# Fitting helices to the loops of a ferredoxin

A protein surface made mostly of loops poses an awkward chemical problem. On the ferredoxin subunit of a non-heme iron oxygenase from Actinomycetota, one such site mixes histidines, exposed backbone, charged groups and greasy side chains. A binder has to cover the nonpolar parts without stranding polar groups that would otherwise bond to water.

The target sequence: MTELTRLCALDDIDPEAGLRVDVGELRIALVRIDDDVYAIGDRCSHADVSLADGEVDVDDCAIECPKHGSLFSLTTGEPLSMPAVRPVPVYSIEVVGPDVMLRPAAADQAPDVPAQESS

The starting design, a helical minibinder of 90 residues: SYYPRYAGRRMTREEVVDDLEFTREVIEELIELSDRGELSPEQFEEAAGYFLLDIEELMEQIGGRFPELRRIAEELYEMAEEAMEERRRR

Modelled complex:
């Protein structure tokens, strides 16, 4: 039986910032923009650094890798700029009450994640 | 230069192995994308250049502690360097 896994409280994620959470073997970057939360793989696909430490680009809905500056889409996980050329996984999450929950779906799924737009 | 993740700590052998496996995947993907025409020669050069810098940092982190792993890093460096030169000649 696979259930939703609690990642953190929504309030643990600063506005327009990332938060790294580790769940089992997964290393996830949670990124908050307004009341929306996005979840992508935390490991930059070009360098072993935390994307959660990067700068959020609200206009492009992306986060910038802090090492070499690659932008990653928060909705697709795809790099929007060099040097990264590989996407990072996108995780299915939902906000349930005060909590951010992980759905046990495949890591590279949900290119458009409408369920993340809860207010 | 300062690198906060390691802040004077040494990478464990397992961390080096994981990083090498990740690094191999990156360069193999760059080569594959370039061979399929999905990266221009200029894009390949830029990505591979950052990759060479990252491998140099990894070799410094390894130092003399894991000679076989350092040798693997050197092989990856040579692979990327040869791929860059090959594309420059064409």
């Amino acid at each position: 039986m696979t259930e939703l896994t609690r990642l953190c409280a929504l309030d643990d994620i600063d506005p327009e910032a990332g938060l790294r959470v580790d769940v089992g073997e997964l290393r996830i970057a949670l990124v908050r923009i307004d009341d929306d939360v996005y979840a992508i793989g935390d490991r930059c696909s070009h360098a072993d650094v935390s994307l959660a430490d990067g700068e959020v680009d609200v206009d492009d809905c992306a986060i910038e890798c802090p090492k070499h500056g690659s932008l990653f889409s928060l909705t697709t996980g795809e790099p929007l700029s060099m040097p990264a050329v590989r996407p990072v996984p996108v995780y299915s999450i939902e906000v349930v009450g005060p909590d951010v929950m992980l759905r046990p779906a495949a890591a590279d799924q949900a290119p458009d994640v409408p369920a993340q737009e809860s207010s | 230069s300062y690198y906060p993740r390691y802040a004077g700590r040494r990478m464990t052998r397992e961390e080096v192995v994981d990083d090498l496996e990740f690094t191999r995947e990156v360069i193999e993907e760059l080569i594959e994308l370039s061979d399929r025409g999905e990266l221009s020669p200029e894009q390949f050069e830029e990505a591979a250049g950052y990759f060479l810098l990252d491998i140099e940092e990894l070799m410094e982190q390894i130092g003399g502690r894991f000679p076989e792993l350092r040798r693997i890093a050197e092989e990856l460096y040579e692979m990327a360097e040869e791929a860059m030169e090959e594309r420059r000649r064409r």

All structures and binding effects here were a model's best guesses, not measurements. At each step, a script made one or more replacements in the parent, the best design up to that point. Replacements always refer to the binder.

## The histidines and the polar rim

The run began with F51K, in the second helix, where the phenylalanine only grazed the target's H46. All told, the variant was predicted to bind far more strongly, and it became the parent. The lysine lay against H46 and hydrogen-bonded to its backbone, although the binder's F22 lost contact with the target's S45. Lysine probably suited this spot because it combines a nonpolar stem with a hydrogen-bond donor.

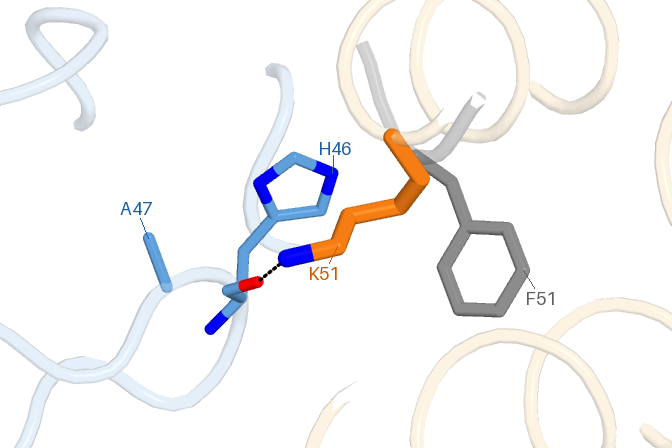
F51K beside the target's H46 and A47, with the old side chain in gray, the new one in orange and target residues in blue. Throughout, dashed lines are the polar contacts of just the one model drawn; the text goes by what most predictions agree on, which may be fewer bonds.

Next came R10L, at a loop arginine with no lasting target contact. Computed against the parent, the outcome was about flat for binding, so R10 stayed. The leucine did not engage the target either.

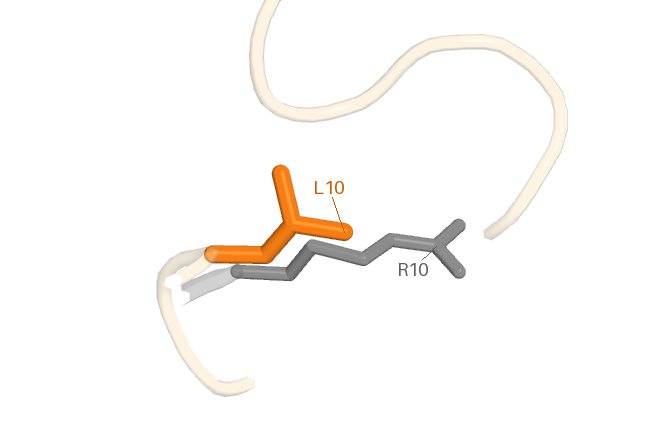
R10L, with no target residue near enough to be drawn.

The third step combined Y3F, E29Q and E57Q. The binder's Y3 had no stable contact, while E29 and E57 formed salt bridges with the target's R86 and K67, respectively. For this variant, predicted affinity declined, and the parent was kept. Q29 only brushed R86, Q57 hydrogen-bonded to K67, and F3 grazed that same lysine. Giving up both charge pairs may have been costly, but no single replacement could be blamed.

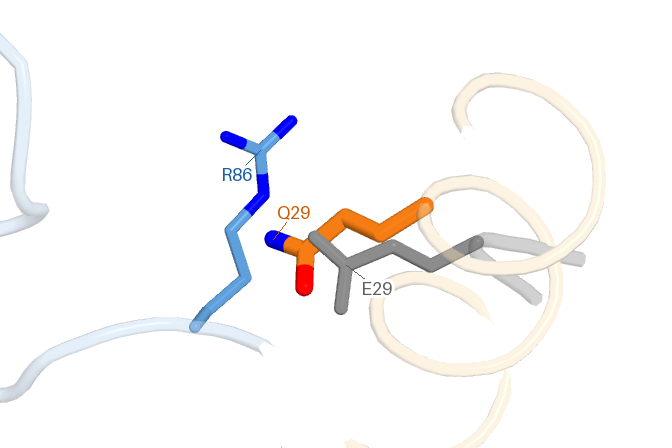
E29Q beside the target's R86.

Y6F, K51A and E82R followed. Of the old residues, only K51 held on to the target, through H46. The variant was predicted to bind far more weakly and was dropped. Alanine hardly reached H46 and lost the backbone hydrogen bond. Since the other new residues made no lasting contacts, position 51 was the likeliest cause.

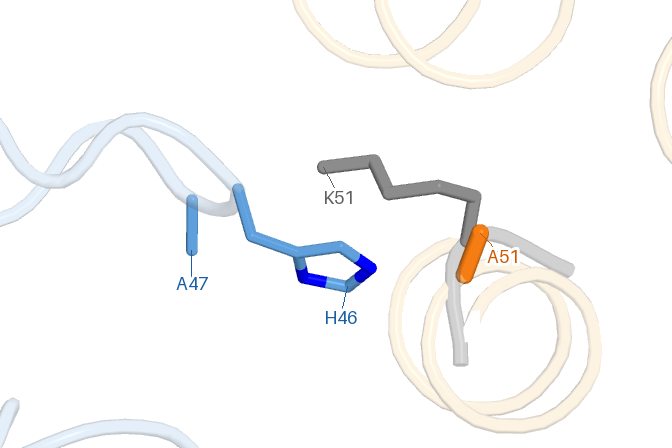
K51A beside the target's H46 and A47.

Y2D, Y50D and K51E put acids in place of a tyrosine that skimmed the target's K67, a tyrosine resting on its H46, H68 and P83, and the lysine bonded to H46. The computed outcome was strongly negative for binding, and the parent stood. The model could not place this variant reliably. Plausibly, the acids supplied neither the ring's broad surface nor the lysine's donor.

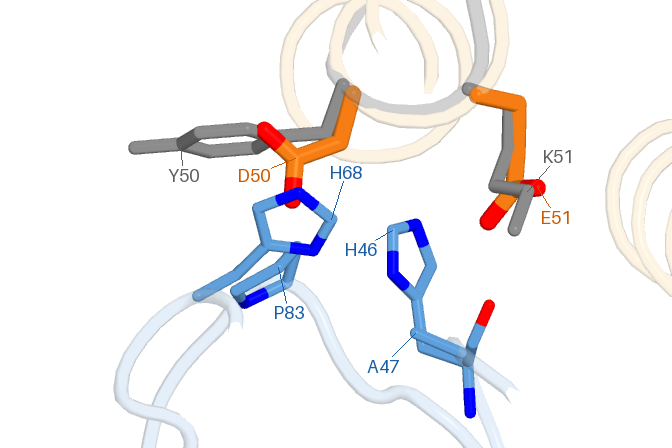
Y50D and K51E, overlaid on the parent's pose, with the target's H46, A47, H68 and P83.

## The methionine edge

The next step brought Q43K, E46I and E68D. The binder's Q43 and E46 both leaned on the target's M82, while its E68, in the third helix, had no regular contact. Predicted affinity improved, and this variant became the parent. K43 and I46 still met M82, and D68 stayed clear of the target. Elsewhere, the binder's F22 regained the target's S45, and its D54 settled against H68. Isoleucine seemed a natural partner for methionine, though this step alone could not assign credit.

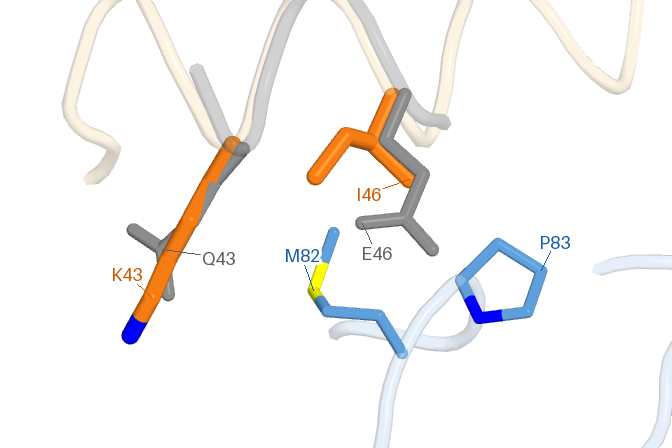
E46I and Q43K beside the target's M82 and P83.

I46E then reverted just the isoleucine lying against M82. Overall, the variant was expected to bind more weakly, so I46 was retained. Glutamate still touched M82, and the binder's R5 came near a like charge, the target's R27. The comparison supported isoleucine's contribution, probably because a nonpolar side chain covers methionine without having to shed tightly held water.

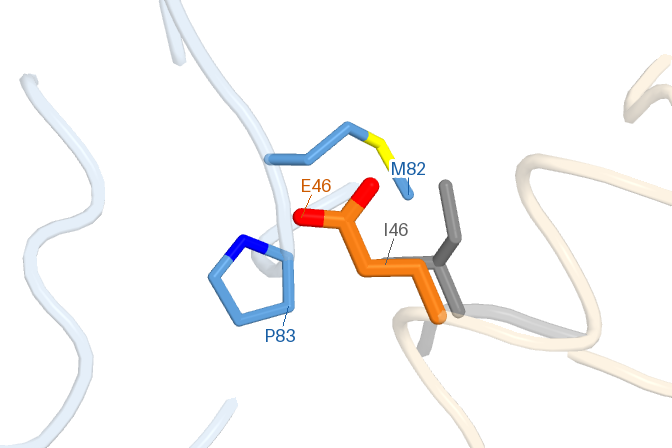
I46E beside the target's M82 and P83.

## The central patch and its flanks

F22Y, A47M and Y50W enlarged three central residues. F22, in the first helix, spread across the target's R43 and the stretch from S45 to D48. The binder's A47 sat on P83 and made a backbone hydrogen bond to H46, while Y50 covered both histidines and P83. Against the parent, the computed result was sharply negative for binding, and the variant was discarded. No dependable arrangement emerged, perhaps because the added bulk kept the helices from seating.

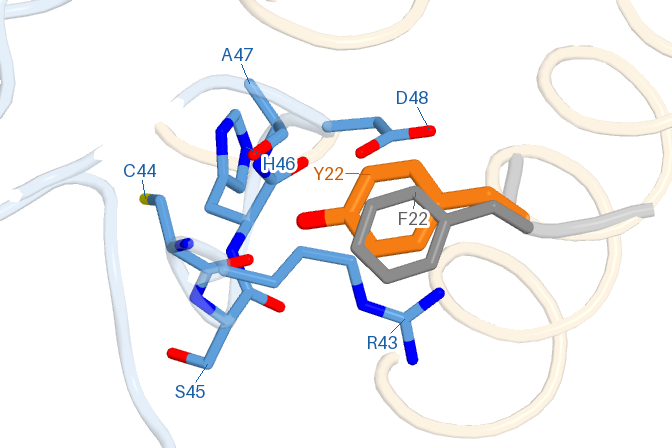
F22Y, overlaid on the parent's pose, with the target's R43, C44, S45, H46, A47 and D48.

R5K, E29Q and L39A moved outward. In the parent, R5 had no persistent contact, E29 paired with the target's R86, and L39 just reached its V85. Modelled affinity fell, leaving the parent in place. K5 gained a salt bridge to the target's D48 and a hydrogen bond to its backbone, and the binder's L33 picked up R86. However, Q29 touched R86 without a salt bridge, A39 lost V85, and F22 lost S45. The new bonds apparently did not cover the losses.

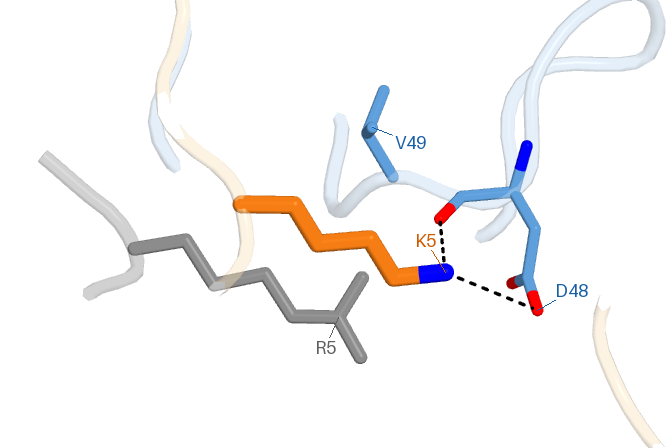
R5K beside the target's D48 and V49.

Y2H, I46R and D54Q came next. Y2 was by now free of the target, I46 rested on M82, and D54 lay against the target's H68 and hydrogen-bonded to it. Altogether, predicted binding was much weaker, and the variant was set aside. Its position on the target was uncertain. A charge beside methionine and a changed histidine partner were both possible causes.

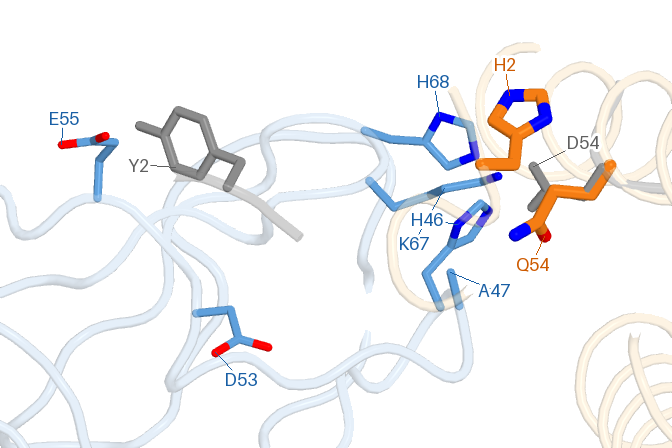
D54Q and Y2H, overlaid on the parent's pose, with the target's H46, A47, D53, E55, K67 and H68.

Another step joined Y2H to V26I and Y50W. Y2 was unengaged, V26 met the target's H46 from the first helix, and Y50 spanned H46, H68 and P83. The computed effect on binding was heavily negative, so the parent remained. Yet I26 and W50 kept the same partners, and H2 found none. The contacts did not explain the drop.

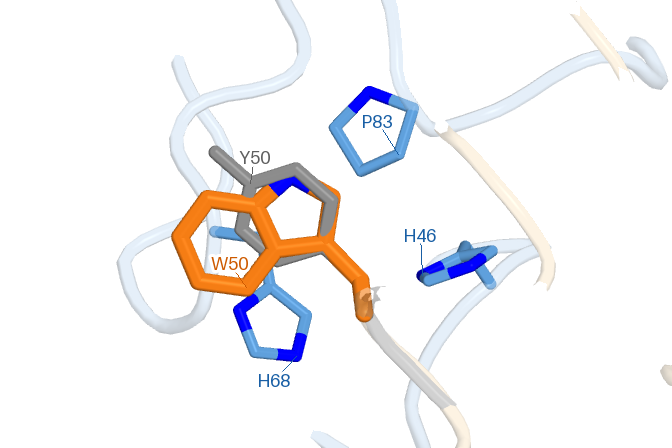
Y50W beside the target's H46, H68 and P83.

I46V, Y50M and K51N altered the isoleucine on the target's M82, the tyrosine across its histidines and proline, and the lysine bonded to its H46. Expected affinity dropped steeply, and none was kept. Valine lost its hold on M82, methionine retained H68 and P83 but lost H46, and D54 no longer nestled against H68. N51 hydrogen-bonded to H46 both at the backbone and through a further bond, suggesting that polar bonds could not make up for the lost packing.

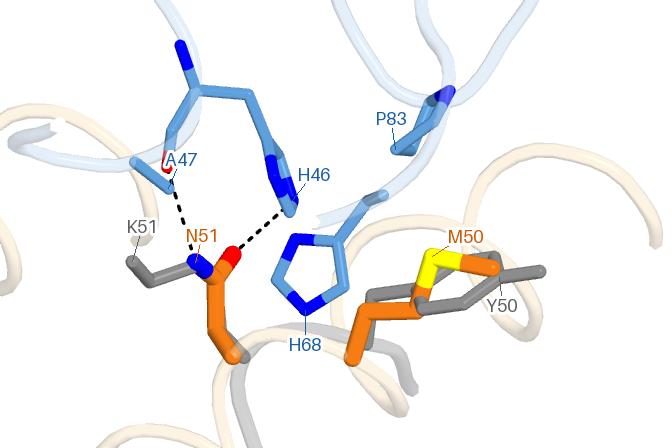
Y50M and K51N beside the target's H46, A47, H68 and P83.

## Along the two contact helices

Y50Q, D54S and E57L ran along the second helix, replacing the central ring, the partner of the target's H68 and the acid paired with its K67. This variant was predicted to bind far less well and was not adopted. The model found no convincing placement, plausibly because several neighbouring anchors had changed at once.

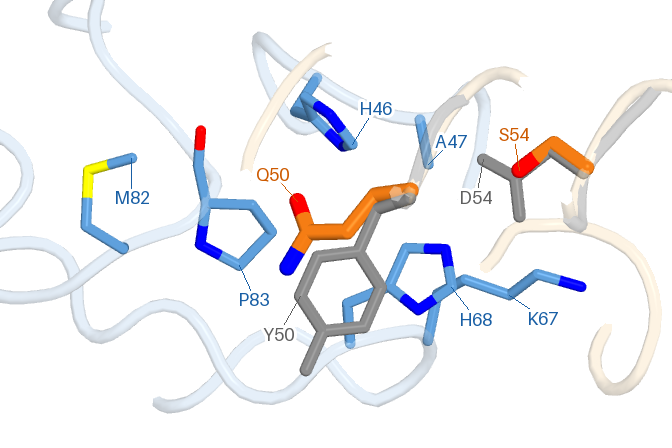
Y50Q and D54S, overlaid on the parent's pose, with the target's H46, A47, K67, H68, M82 and P83.

Y2S, V26S and K43F changed an unengaged tyrosine, the valine on the target's H46 and the lysine on its M82. Relative to the parent, the computed outcome was deeply unfavorable for binding, and the variant was dropped. It had no trustworthy binding geometry. Serine may have left a gap beside H46, or phenylalanine may have crowded M82.

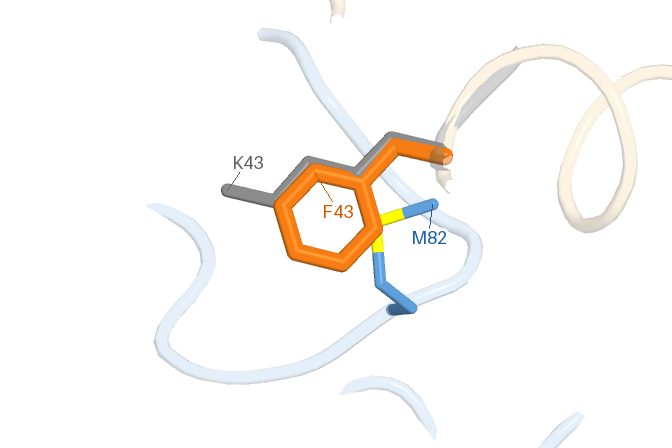
K43F, overlaid on the parent's pose, with the target's M82.

F22L, L39A and D54E replaced the ring spread over the target's H46 loop, the leucine skimming V85 and the aspartate bonded to H68. Predicted affinity fell a long way, so the parent carried on. The complex could not be modelled with confidence. Leucine offers less flat surface than phenylalanine, and glutamate reaches farther than aspartate; either could have mattered.

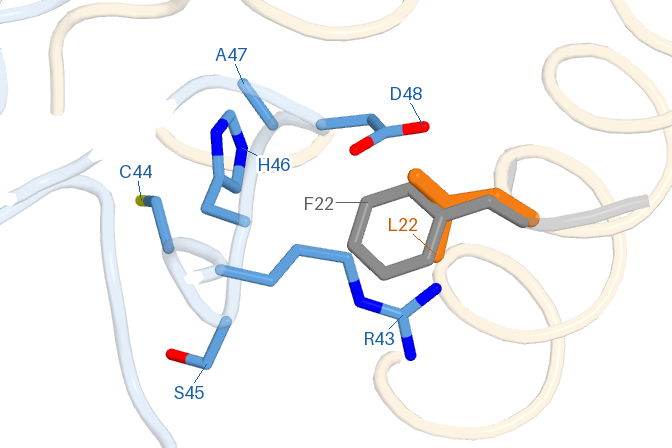
F22L, overlaid on the parent's pose, with the target's R43, C44, S45, H46, A47 and D48.

E29Q was then tried alone, at the glutamate that touched the target's R86 and formed a salt bridge with it. All told, it was predicted to bind about as well as the parent, which was retained. Glutamine made only glancing contact with R86. The bridge therefore seemed dispensable, which pointed to the accompanying replacements, or the combinations, in the earlier declines involving E29Q.

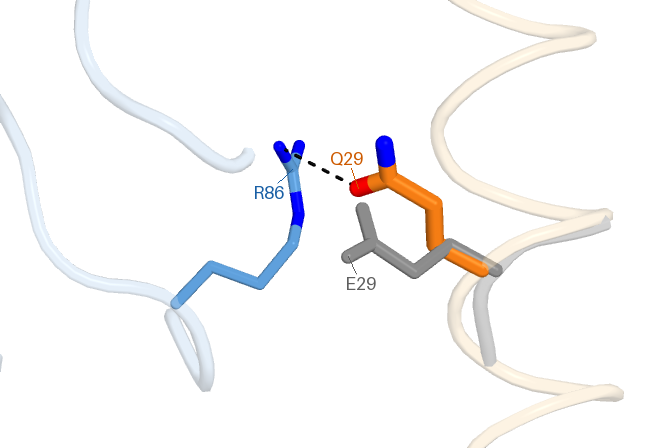
E29Q beside the target's R86.

F22L, A47V and Y50M revisited the ring on the target's H46 loop, the alanine on P83 and the ring across both histidines. The computed outcome was markedly negative for binding, and the parent held. No reliable complex was found. Removing both rings while enlarging the alanine probably spoiled the fit.

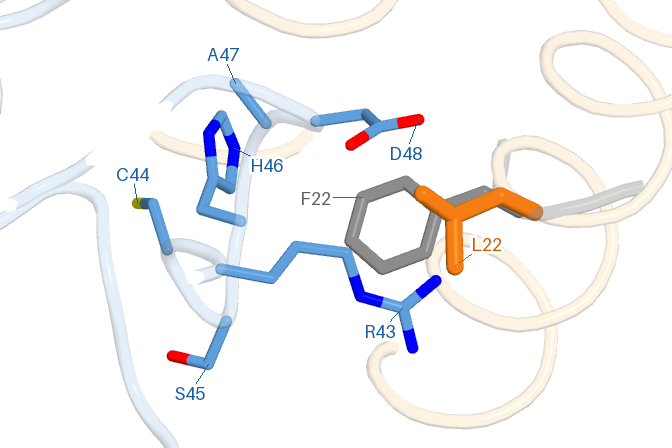
F22L, overlaid on the parent's pose, with the target's R43, C44, S45, H46, A47 and D48.

L39I, Y50F and D54L changed the light contact with the target's V85, the tyrosine over H46, H68 and P83, and the aspartate bonded to H68. Modelled affinity declined severely, and the variant was rejected. Its placement was unresolved. Leucine could not reproduce the aspartate's hydrogen bond, though the missing tyrosine hydroxyl might also have counted.

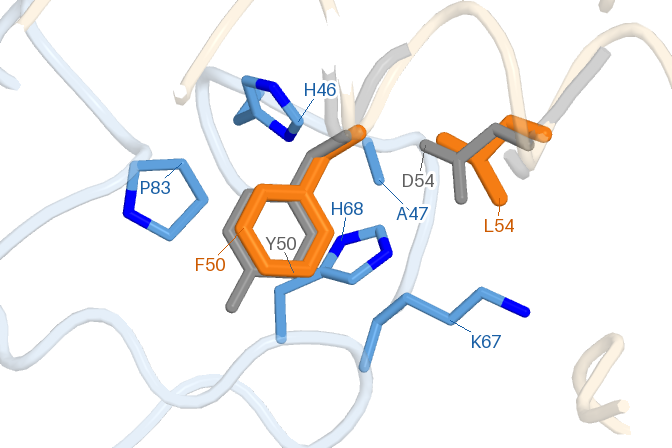
D54L and Y50F, overlaid on the parent's pose, with the target's H46, A47, K67, H68 and P83.

A47L changed only the alanine that sat on the target's P83 and bonded to H46 through the backbone. The variant was expected to bind far more weakly, so alanine stayed. This replacement alone left the model without a credible placement. The helix probably approached too closely here to admit a larger side chain, consistent with the variants carrying methionine or valine.

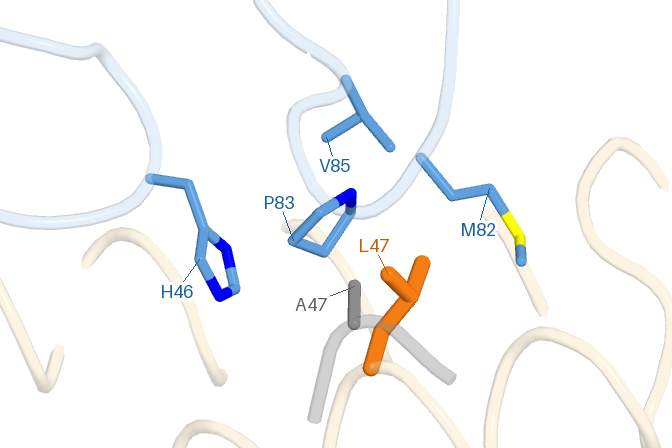
A47L, overlaid on the parent's pose, with the target's H46, M82, P83 and V85.

## What this surface asks of a binder

The best design carried F51K, Q43K, E46I and E68D. It had a confidently modelled interface and was predicted to bind far better than the starting design.

Its sequence: SYYPRYAGRRMTREEVVDDLEFTREVIEELIELSDRGELSPEKFEIAAGYKLLDIEELMEQIGGRFPDLRRIAEELYEMAEEAMEERRRR

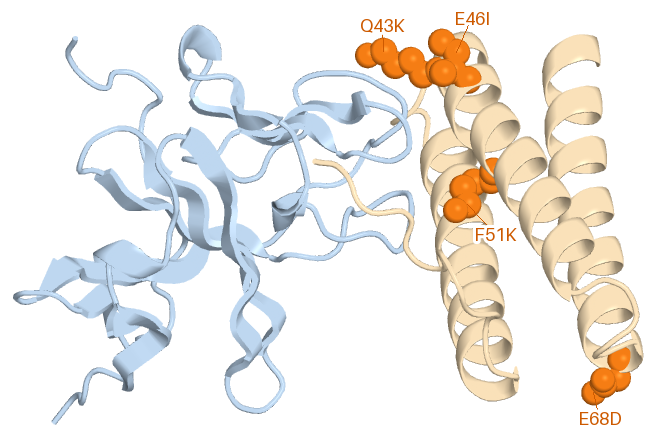
The final complex, with the target in pale blue, the binder in pale orange and side chains that differ from the start as orange spheres.

The predictions favored close packing around the target's H46, H68, M82 and P83. Single replacements gave the clearest guidance: lysine at binder position 51 to lie against H46 and bond to its backbone, nonpolar isoleucine at 46 to cover M82, and a small alanine at 47 against P83.

They also favored keeping the binder's aromatic F22 and Y50, nonpolar V26 and short, acidic D54. Every variant altering these had much weaker predicted binding, although each carried other replacements too. At the rim, the binder's E57 paired with the target's K67, Y3 bonded to D53 and L30 covered V85, but their individual value was untested. The salt bridge from E29 to the target's R86 appeared optional.

The predictions argued against bulk at binder position 47, an acid against the target's methionine, and giving up central packing in exchange for extra polar bonds.